# Reshaping a minibinder against an HNH domain protein

The surface covered by this binder was built mostly from helices, with loops between them. It mixed aliphatic and aromatic patches with charged and polar side chains near the target's C-terminus. The target was an HNH domain-containing protein from a marine sediment metagenome, and the binder had 80 residues.

Target sequence: MKSERKRLTDRLDEIILKIIRLVHKGKCQRCKKDVEGSNSQTSHIVPKGNGASWRRFDLGNIQHLCHYCHLGWWHKNILEAAAWFRDNWPHLDTYLEKYRGGKPAIIKTFEMKDLLEQYKQKLKDLKGD

Starting binder: SNERLAELLQEYFKGKTKEEVAEILKKKFGKPLDPEIFEKLYEFLMSDDTEIPEDIEPYALFLALQLPPLGMSEEDFKFN

Modelled complex:
């Protein structure tokens, strides 16, 4: 049986994907291709770690990218990739610098509940309800 | 397509002064924007044209993700 924190994490991950896909119309932010299934990813600018944390659920720390554009391309073309991200997604530098070397800040269960309600409302607003 | 996002952004910034907008954007992006980008984003936010210019689209999308839901105050919104 899943713990309450695990259930909340799954629900937050799910609603976050819905929000990010809606904002980016199902497209990879870099290559602009329609991506689906396992190639459609919430890609964290600063890694989320294995548990629930504030930066795991921070929409500003999350991109909609295909796997290659975020990880594959970066490894093969570091200078070009860095320049492209900086020119097109300027907040990436800010997030990398802000969280450099730090451990994820732990989010408490009641905060996860509150955040889930906030994201439910945000999804409704984005859909136009 | 992007009409709903534009409407939400424009409604949030309606009635704010340029100085208020600059401070909000600095807080949301973590640093002051390039002045040219700021001016273009500001003009879009104050307009009633829901077509988002391509050169500011990444900034507008990021901003939309950072704003509180409609009807929720910044104080009640626990992000940024």
């Amino acid at each position: 049986m899943k713990s309450e924190r695990k259930r909340l994490t799954d629900r937050l991950d799910e609603i976050i994907l819905k929000i990010i896909r809606l904002v980016h119309k199902g497209k990879c932010q870099r290559c602009k291709k329609d991506v689906e299934g396992s190639n459609s990813q919430t890609s964290h600018i600063v890694p989320k770690g294995n548990g629930a944390s504030w930066r795991r659920f921070d929409l500003g720390n999350i991109q909609h990218l295909c796997h290659y554009c975020h990880l594959g391309w970066w490894h093969k073309n570091i200078l070009e990739a860095a320049a492209w991200f900086r020119d097109n997604w300027p907040h990436l530098d800010t997030y990398l610098e802000k969280y450099r070397g730090g451990k994820p800040a732990i989010i408490k269960t009641f905060e996860m509940k509150d955040l889930l309600e906030q994201y439910k409302q945000k999804l409704k607003d984005l859909k136009g309800d | 397509s992007n009409e709903r996002l534009a409407e939400l952004l424009q409604e949030y910034f309606k009635g704010k002064t340029k100085e208020e907008v600059a401070e909000i954007l600095k807080k949301k992006f973590g640093k002051p924007l390039d002045p040219e980008i700021f001016e273009k984003l500001y003009e879009f936010l104050m307009s009633d044209d829901t077509e988002i210019p391509e050169d500011i689209e990444p900034y507008a999308l990021f901003l939309a993700l950072q704003l509180p839901p409609l009807g929720m105050s910044e104080e009640d919104f626990k992000f940024n």

Nothing was measured in a lab: every structure and every outcome came from computational prediction. Each step applied three binder mutations to the current lead, initially the starting design, so effects could rarely be pinned on one residue.

## Step 1: F62Y+L70W+M72Y

Predicted affinity fell sharply. The binder's Phe62, in helix 4, had rested against the target's Gly60, His91 and Tyr95, while loop residues Leu70 and Met72 met the target's Asp125 and Gln118. All three replacements were larger, so crowding was possible, but no reliable pose emerged.

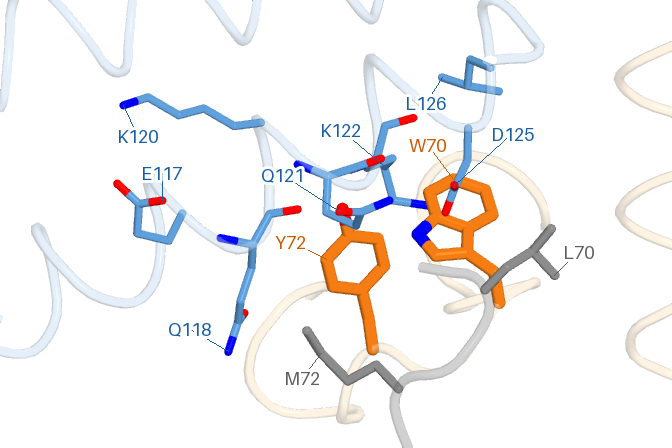
M72Y and L70W overlaid on the earlier pose near the target's Gln118 and Asp125, with old side chains gray, new ones orange and target residues blue. These views use one predicted model apiece and draw its polar contacts as dashes; only those that persist from model to model count as bonds in the text.

## Step 2: P58L+M72S+F77L

This variant scored far below the current lead and could not be placed with confidence. The binder's Pro58 had touched the target's Asn88 and Trp89. Binder residues Met72 and Phe77 had both leaned on the target's Gln118, which smaller side chains may have covered poorly.

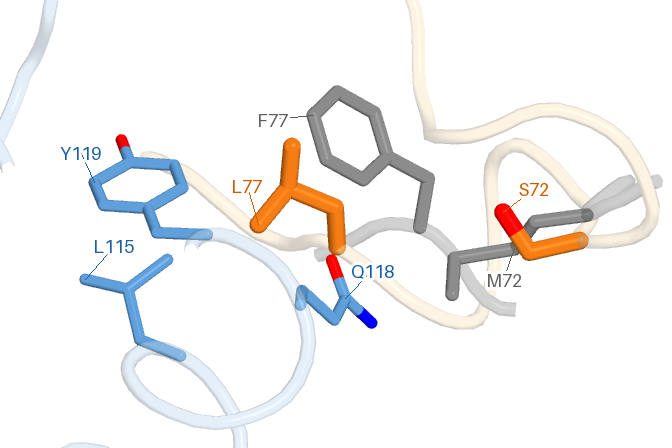
F77L and M72S near the target's Leu115, Gln118 and Tyr119.

## Step 3: R4L+K31S+D76N

Predicted affinity decreased steeply, leaving the pose uncertain. In binder helix 1, Arg4 had donated a hydrogen bond to the backbone of the target's Asp125, something a leucine side chain cannot do. The binder's Lys31 had been peripheral, and its Asp76 had bonded to the target's Gln118 through backbone.

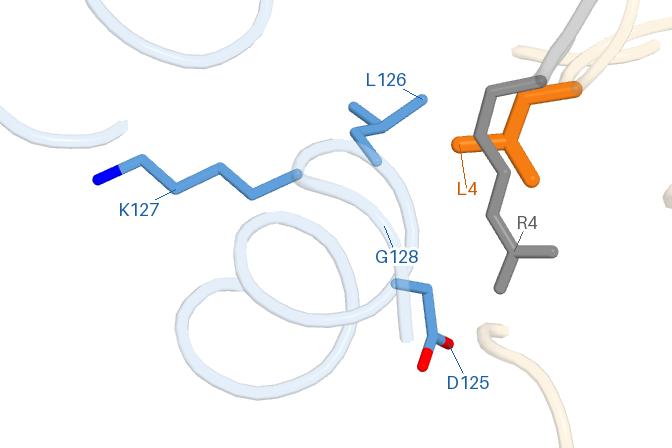
R4L beside the target's Asp125, Leu126 and Gly128.

## Step 4: N2L+P58I+F62L

The design scored well below the current lead, with no dependable pose. The binder's Asn2 had only grazed the target, but Pro58 and Phe62 had set their rings against the target's Trp89 and His91, respectively. Branched side chains may have fitted those aromatics less well.

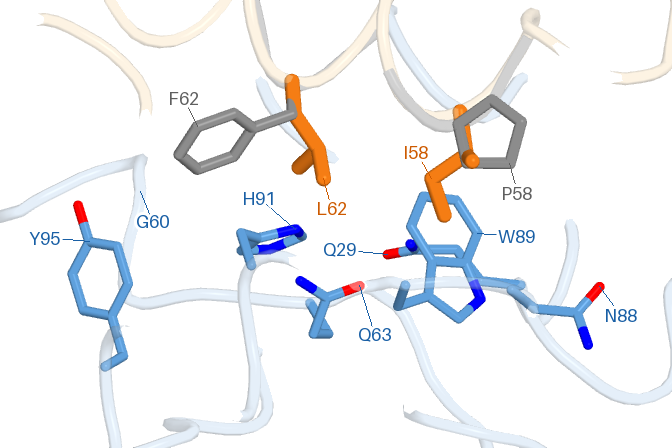
F62L and P58I overlaid on the earlier pose near the target's Trp89, His91 and Tyr95.

## Step 5: R4Y+Y59E+L67Q

Predicted affinity fell a long way. The mutations removed the binder's Arg4 and put a charge where its Tyr59 had covered the target's Pro90. Binder Leu67 had bonded to the target's Lys122 through backbone. The modelled complex was too uncertain to show new contacts.

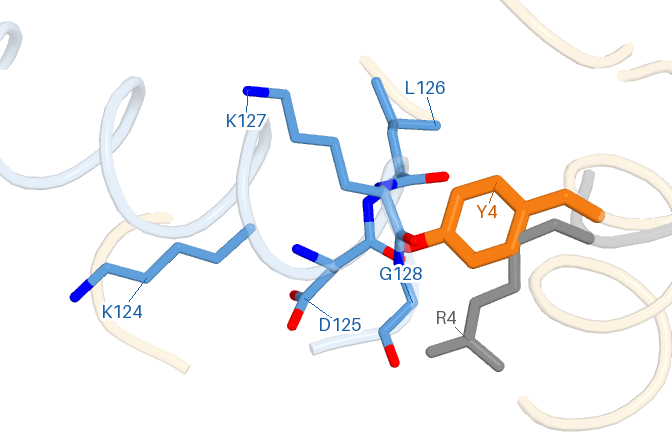
R4Y overlaid on the earlier pose near the target's Asp125 and Leu126.

## Step 6: L61Q+Q66K+L70S

Predicted affinity rose sharply, and this variant became the current lead. In binder helix 4, Leu61 had simply touched the target's Val23. Gln61 kept that contact, hydrogen-bonded to the valine's backbone and reached the target's His24 and Trp89.

The binder's Lys66 turned a marginal position into a hydrogen bond with the target's Tyr95, despite sitting near the target's positive Lys98. Binder Ser70 kept the backbone bond to the target's Asp125 and added one from its hydroxyl. Supplying partners for polar groups plausibly helped, though no mutation was tested alone.

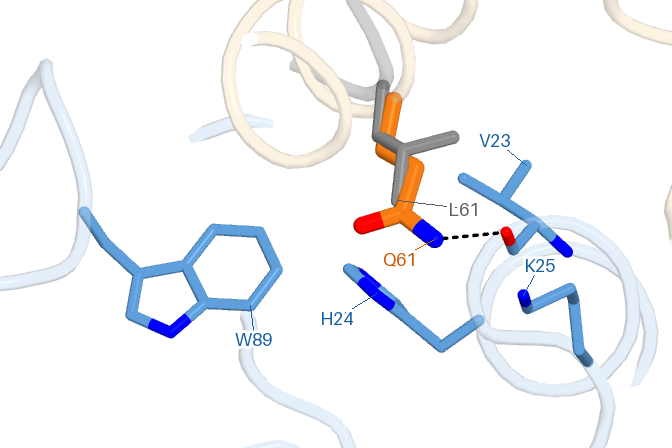
L61Q beside the target's Val23, His24 and Trp89.

## Step 7: N2R+K66G+S70A

The result scored far below the current lead. The binder's Gly66 and Ala70 lost the side-chain hydrogen bonds to the target's Tyr95 and Asp125, and Arg2 brought positive charge close to the target's Lys25. Glycine may also have loosened helix 4.

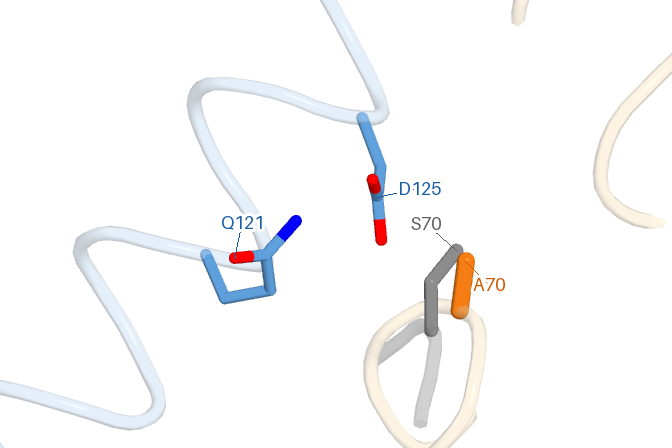
S70A near the target's Gln121 and Asp125.

## Step 8: N2E+P58M+L67D

Predicted affinity decreased greatly, and no convincing pose remained. The binder's Asn2 and Leu67 had lain beside the target's Lys25 and Lys122, so acids might have seemed complementary. However, the binder also gave up its rigid Pro58 against the target's Trp89.

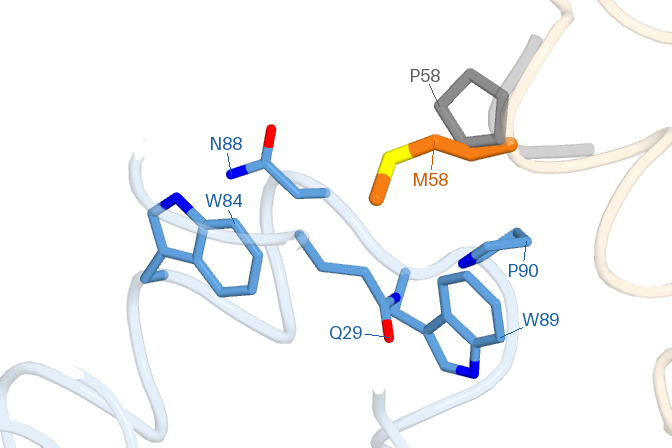
P58M near the target's Asn88, Trp89 and Pro90.

## Step 9: F62H+L65M+F79L

Predicted affinity fell heavily, although the binder's His62 gained a hydrogen bond to the target's His91. Binder Met65 lost the target's Ile20, and Leu79, in the tail, traded the target's Phe57 and Asp58 for Tyr119. Poorer nonpolar packing may have outweighed the new bond.

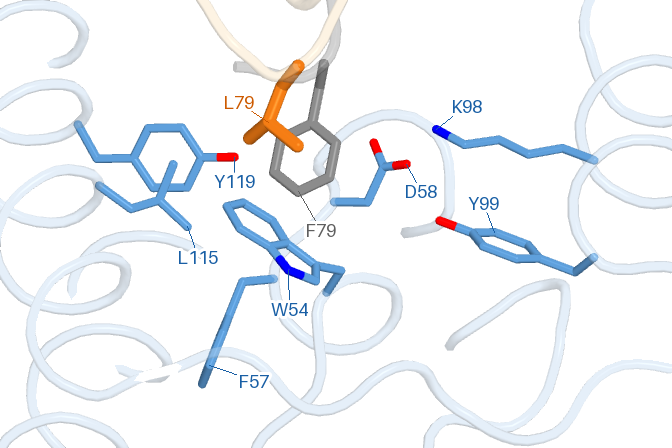
F79L among the target's Trp54, Phe57, Leu115 and Tyr119.

## Step 10: N2Y+Q61I+F79L

This combination scored far below the current lead, and the binder shifted. Its Ile61 lacked glutamine's amide for bonding to the target's Val23 backbone and, like Tyr2, ended up against the target's Arg86. Binder Leu79 left the aromatic patch for the target's Asn50.

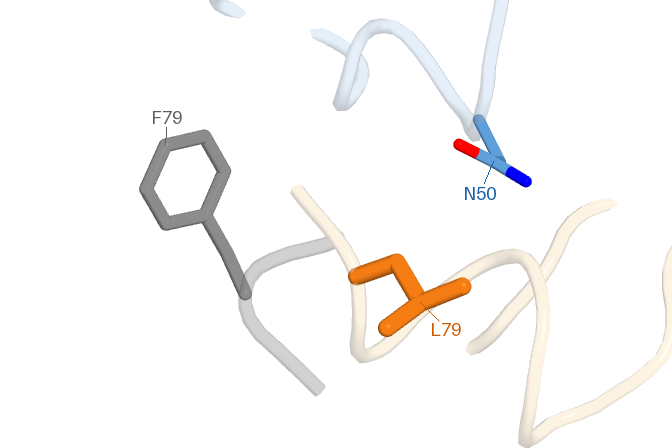
F79L near the target's Asn50, with the old binder overlaid on the new pose.

## Step 11: K66Q+S70E+K78F

Predicted affinity was essentially unchanged, and the current lead stayed. The binder's Gln66 lost the bond to the target's Tyr95, and Glu70 placed acid next to the target's Asp125. Meanwhile, binder Phe78 extended its contacts to the target's Asp114 and Gln118. Either gains offset losses, or the bonds lost at 66 and 70 mattered little.

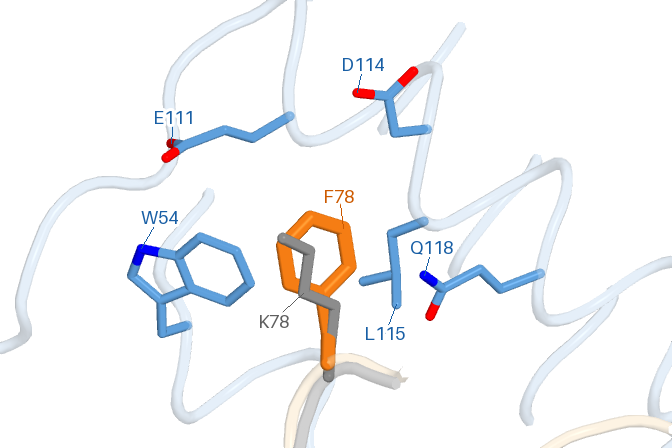
K78F beside the target's Trp54, Asp114, Leu115 and Gln118.

## Step 12: D76E+F79G+N80Q

Predicted affinity decreased sharply, with no trustworthy pose. Glycine removed the binder's Phe79 ring from the target's Trp54, Phe57, Asp58 and Leu115. That seemed the likeliest cause, since the other two tail mutations were conservative.

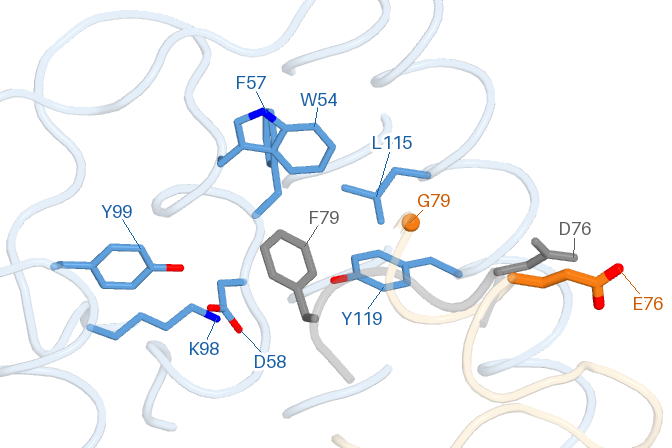
F79G and D76E overlaid on the earlier pose near the target's Trp54, Phe57 and Leu115.

## Step 13: L5F+F62L+L65W

The variant scored far below the current lead. The binder's Trp65 added contact with the target's Ile19, but Phe5 moved from the target's Val23 to Leu126, and Leu62 left the target's His91 and Tyr95 for Leu92. The salt bridge from binder Glu57 to target Lys25 also broke, suggesting disturbed packing.

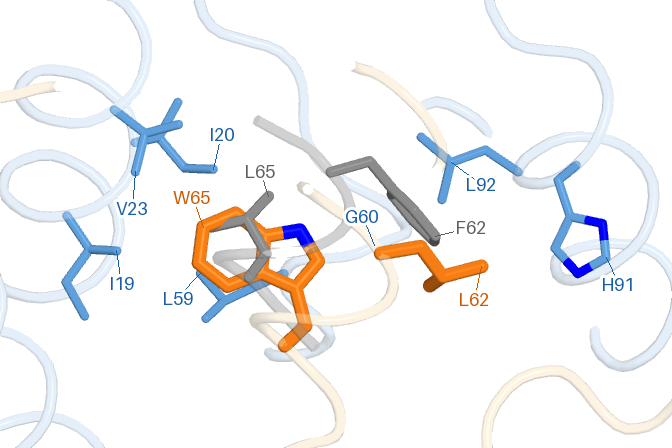
L65W and F62L near the target's Ile19, Ile20, Val23 and His91.

## Step 14: P58G+K66E+L67E

Predicted affinity fell steeply, and the pose moved. The binder's Glu67 formed a salt bridge with the target's Lys122. Binder Glu66 still bonded to the target's Tyr95 but approached its negative Asp58, while Gly58 all but lost the target's Trp89. The new ion pair apparently could not compensate.

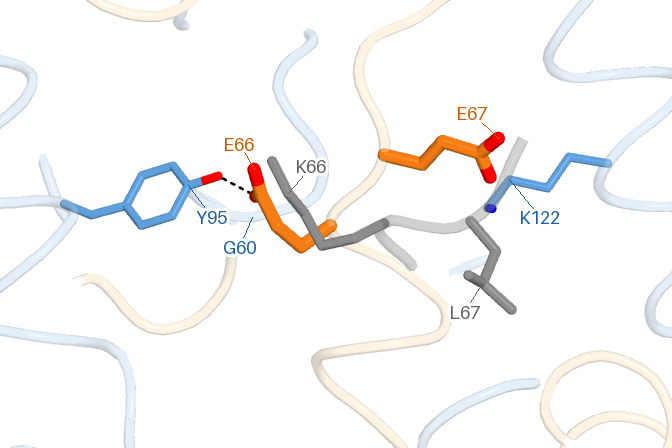
K66E and L67E near the target's Tyr95 and Lys122.

## Step 15: L8A+Y59F+F79Y

Predicted affinity decreased. The binder's short Ala8 no longer reached the target's Asp125 and Leu126, and Phe59 moved from the target's Pro90 to His91. Binder Tyr79 lost the target's Phe57 and Asp58, perhaps because its hydroxyl fitted poorly there.

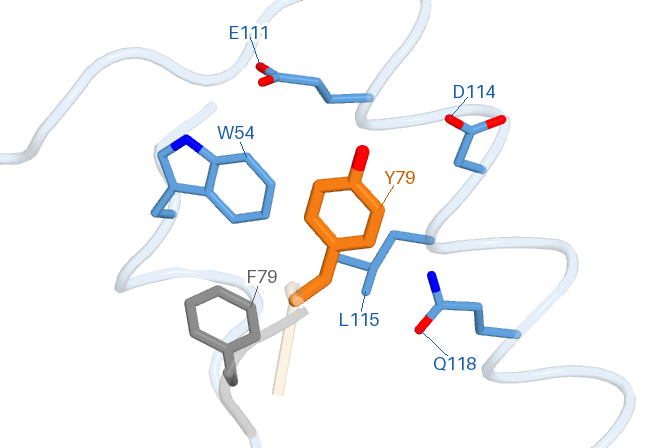
F79Y near the target's Trp54 and Leu115, with the old binder overlaid on the new pose.

## Step 16: L8M+E57M+F62L

This design scored below the current lead. The binder's Met8 preserved leucine's contacts, but neutral Met57 gave up the salt bridge to the target's Lys25, and Leu62 lost the target's Tyr95. Either loss could have contributed.

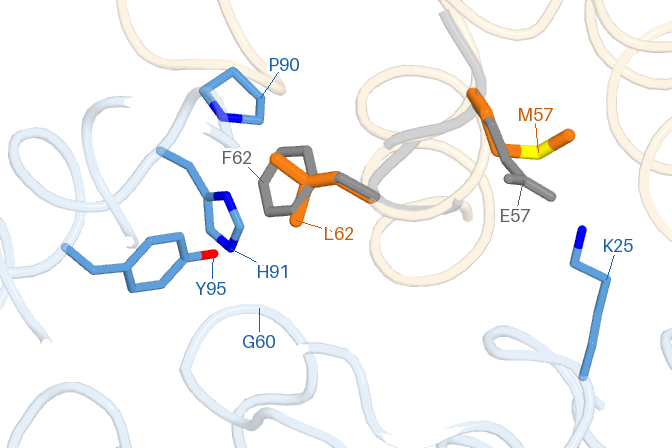
F62L and E57M near the target's Lys25, His91 and Tyr95.

## Step 17: E43K+A64F+M72F

Predicted affinity increased, making this the current lead. The binder's Ala64 had offered only a backbone bond to the target's Lys122. Phe64 retained it and packed against the target's Val23, Lys122 and Leu126, apparently filling spare nonpolar space, although binder Leu65 lost touch with Val23.

The binder's Phe72 covered the target's Gln121 as well as Gln118. Binder position 43, in helix 3, made no lasting contact before or after. The rings offered the simplest explanation, but their shares could not be separated.

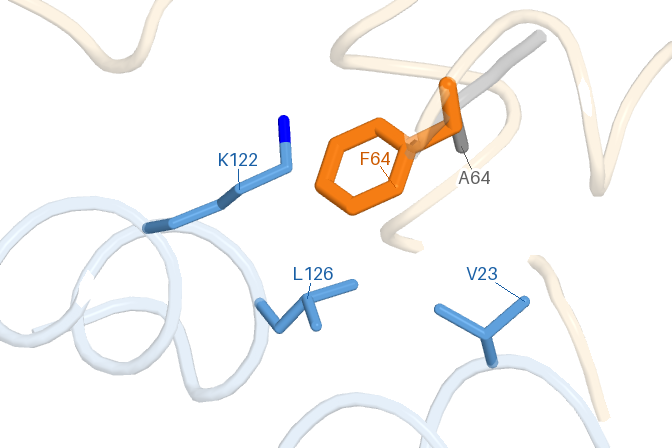
A64F among the target's Val23, Lys122 and Leu126.

## Step 18: L65W+F72L+F79V

Predicted affinity fell. The binder's Trp65 picked up the target's Ile19 and Val23, but Leu72 lost the target's Gln121, and Val79 kept only the target's Asp58. Extra bulk in helix 4 seemingly did not repay the loss of two rings.

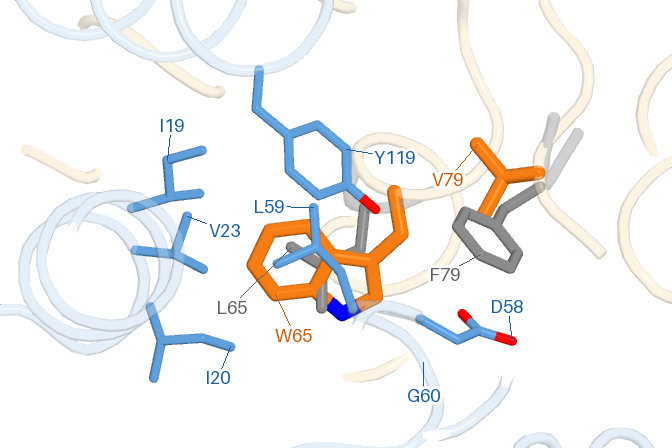
L65W and F79V near the target's Ile19, Val23 and Asp58.

## Step 19: L8E+E57Q+L67A

The variant scored below the current lead. The binder's Glu8 lost the target's Leu126 and faced its like-charged Asp125, while Gln57 gave up the salt bridge to the target's Lys25. Binder Ala67 kept its backbone bond to the target's Lys122, pointing suspicion at the two charge changes.

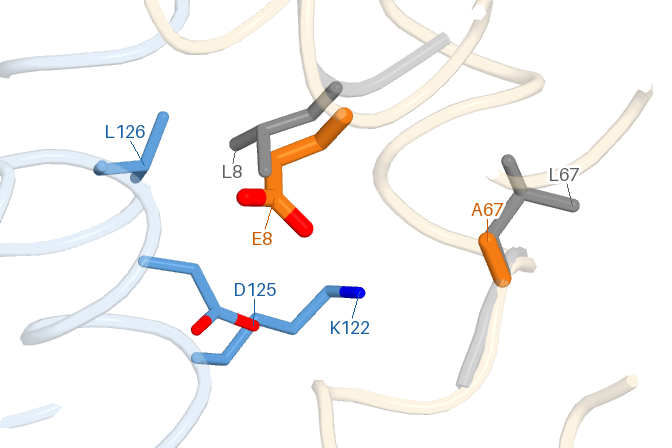
L8E and L67A near the target's Lys122, Asp125 and Leu126.

## What this target wants from a binder

The best design came from step 17 and carried L61Q+Q66K+L70S together with E43K+A64F+M72F. It scored far above the start, with a confidently predicted interface.

Final binder: SNERLAELLQEYFKGKTKEEVAEILKKKFGKPLDPEIFEKLYKFLMSDDTEIPEDIEPYAQFLFLKLPPSGFSEEDFKFN

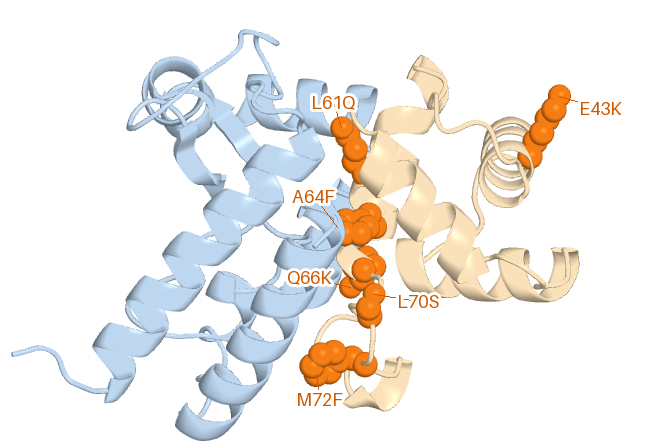
The final complex, with the target pale blue, the binder pale orange and side chains changed from the start as orange spheres.

The predictions favored rings at several binder positions: Pro58 on the target's Trp89, Phe62 against His91 and Tyr95, Phe64 between Val23 and Leu126, Phe72 over Gln118 and Gln121, and Phe79 in the patch around Trp54 and Phe57. Leucine suited binder positions 8 and 65, facing the target's Leu126 and Ile20, respectively.

Around this packing, they favored matched polar groups: binder Gln61 and Arg4 bonding to the target's backbone at Val23 and Asp125, and binder Glu57 pairing with the target's Lys25. The binder's Lys66 and Ser70 added hydrogen bonds but appeared more negotiable.

Every variant that replaced the binder's Arg4, Glu57, Pro58, Phe62 or Phe79 had lower predicted affinity, as did both with tryptophan at 65, though always alongside other mutations. The predictions argued against those changes, and against giving up established packing for one new hydrogen bond or salt bridge.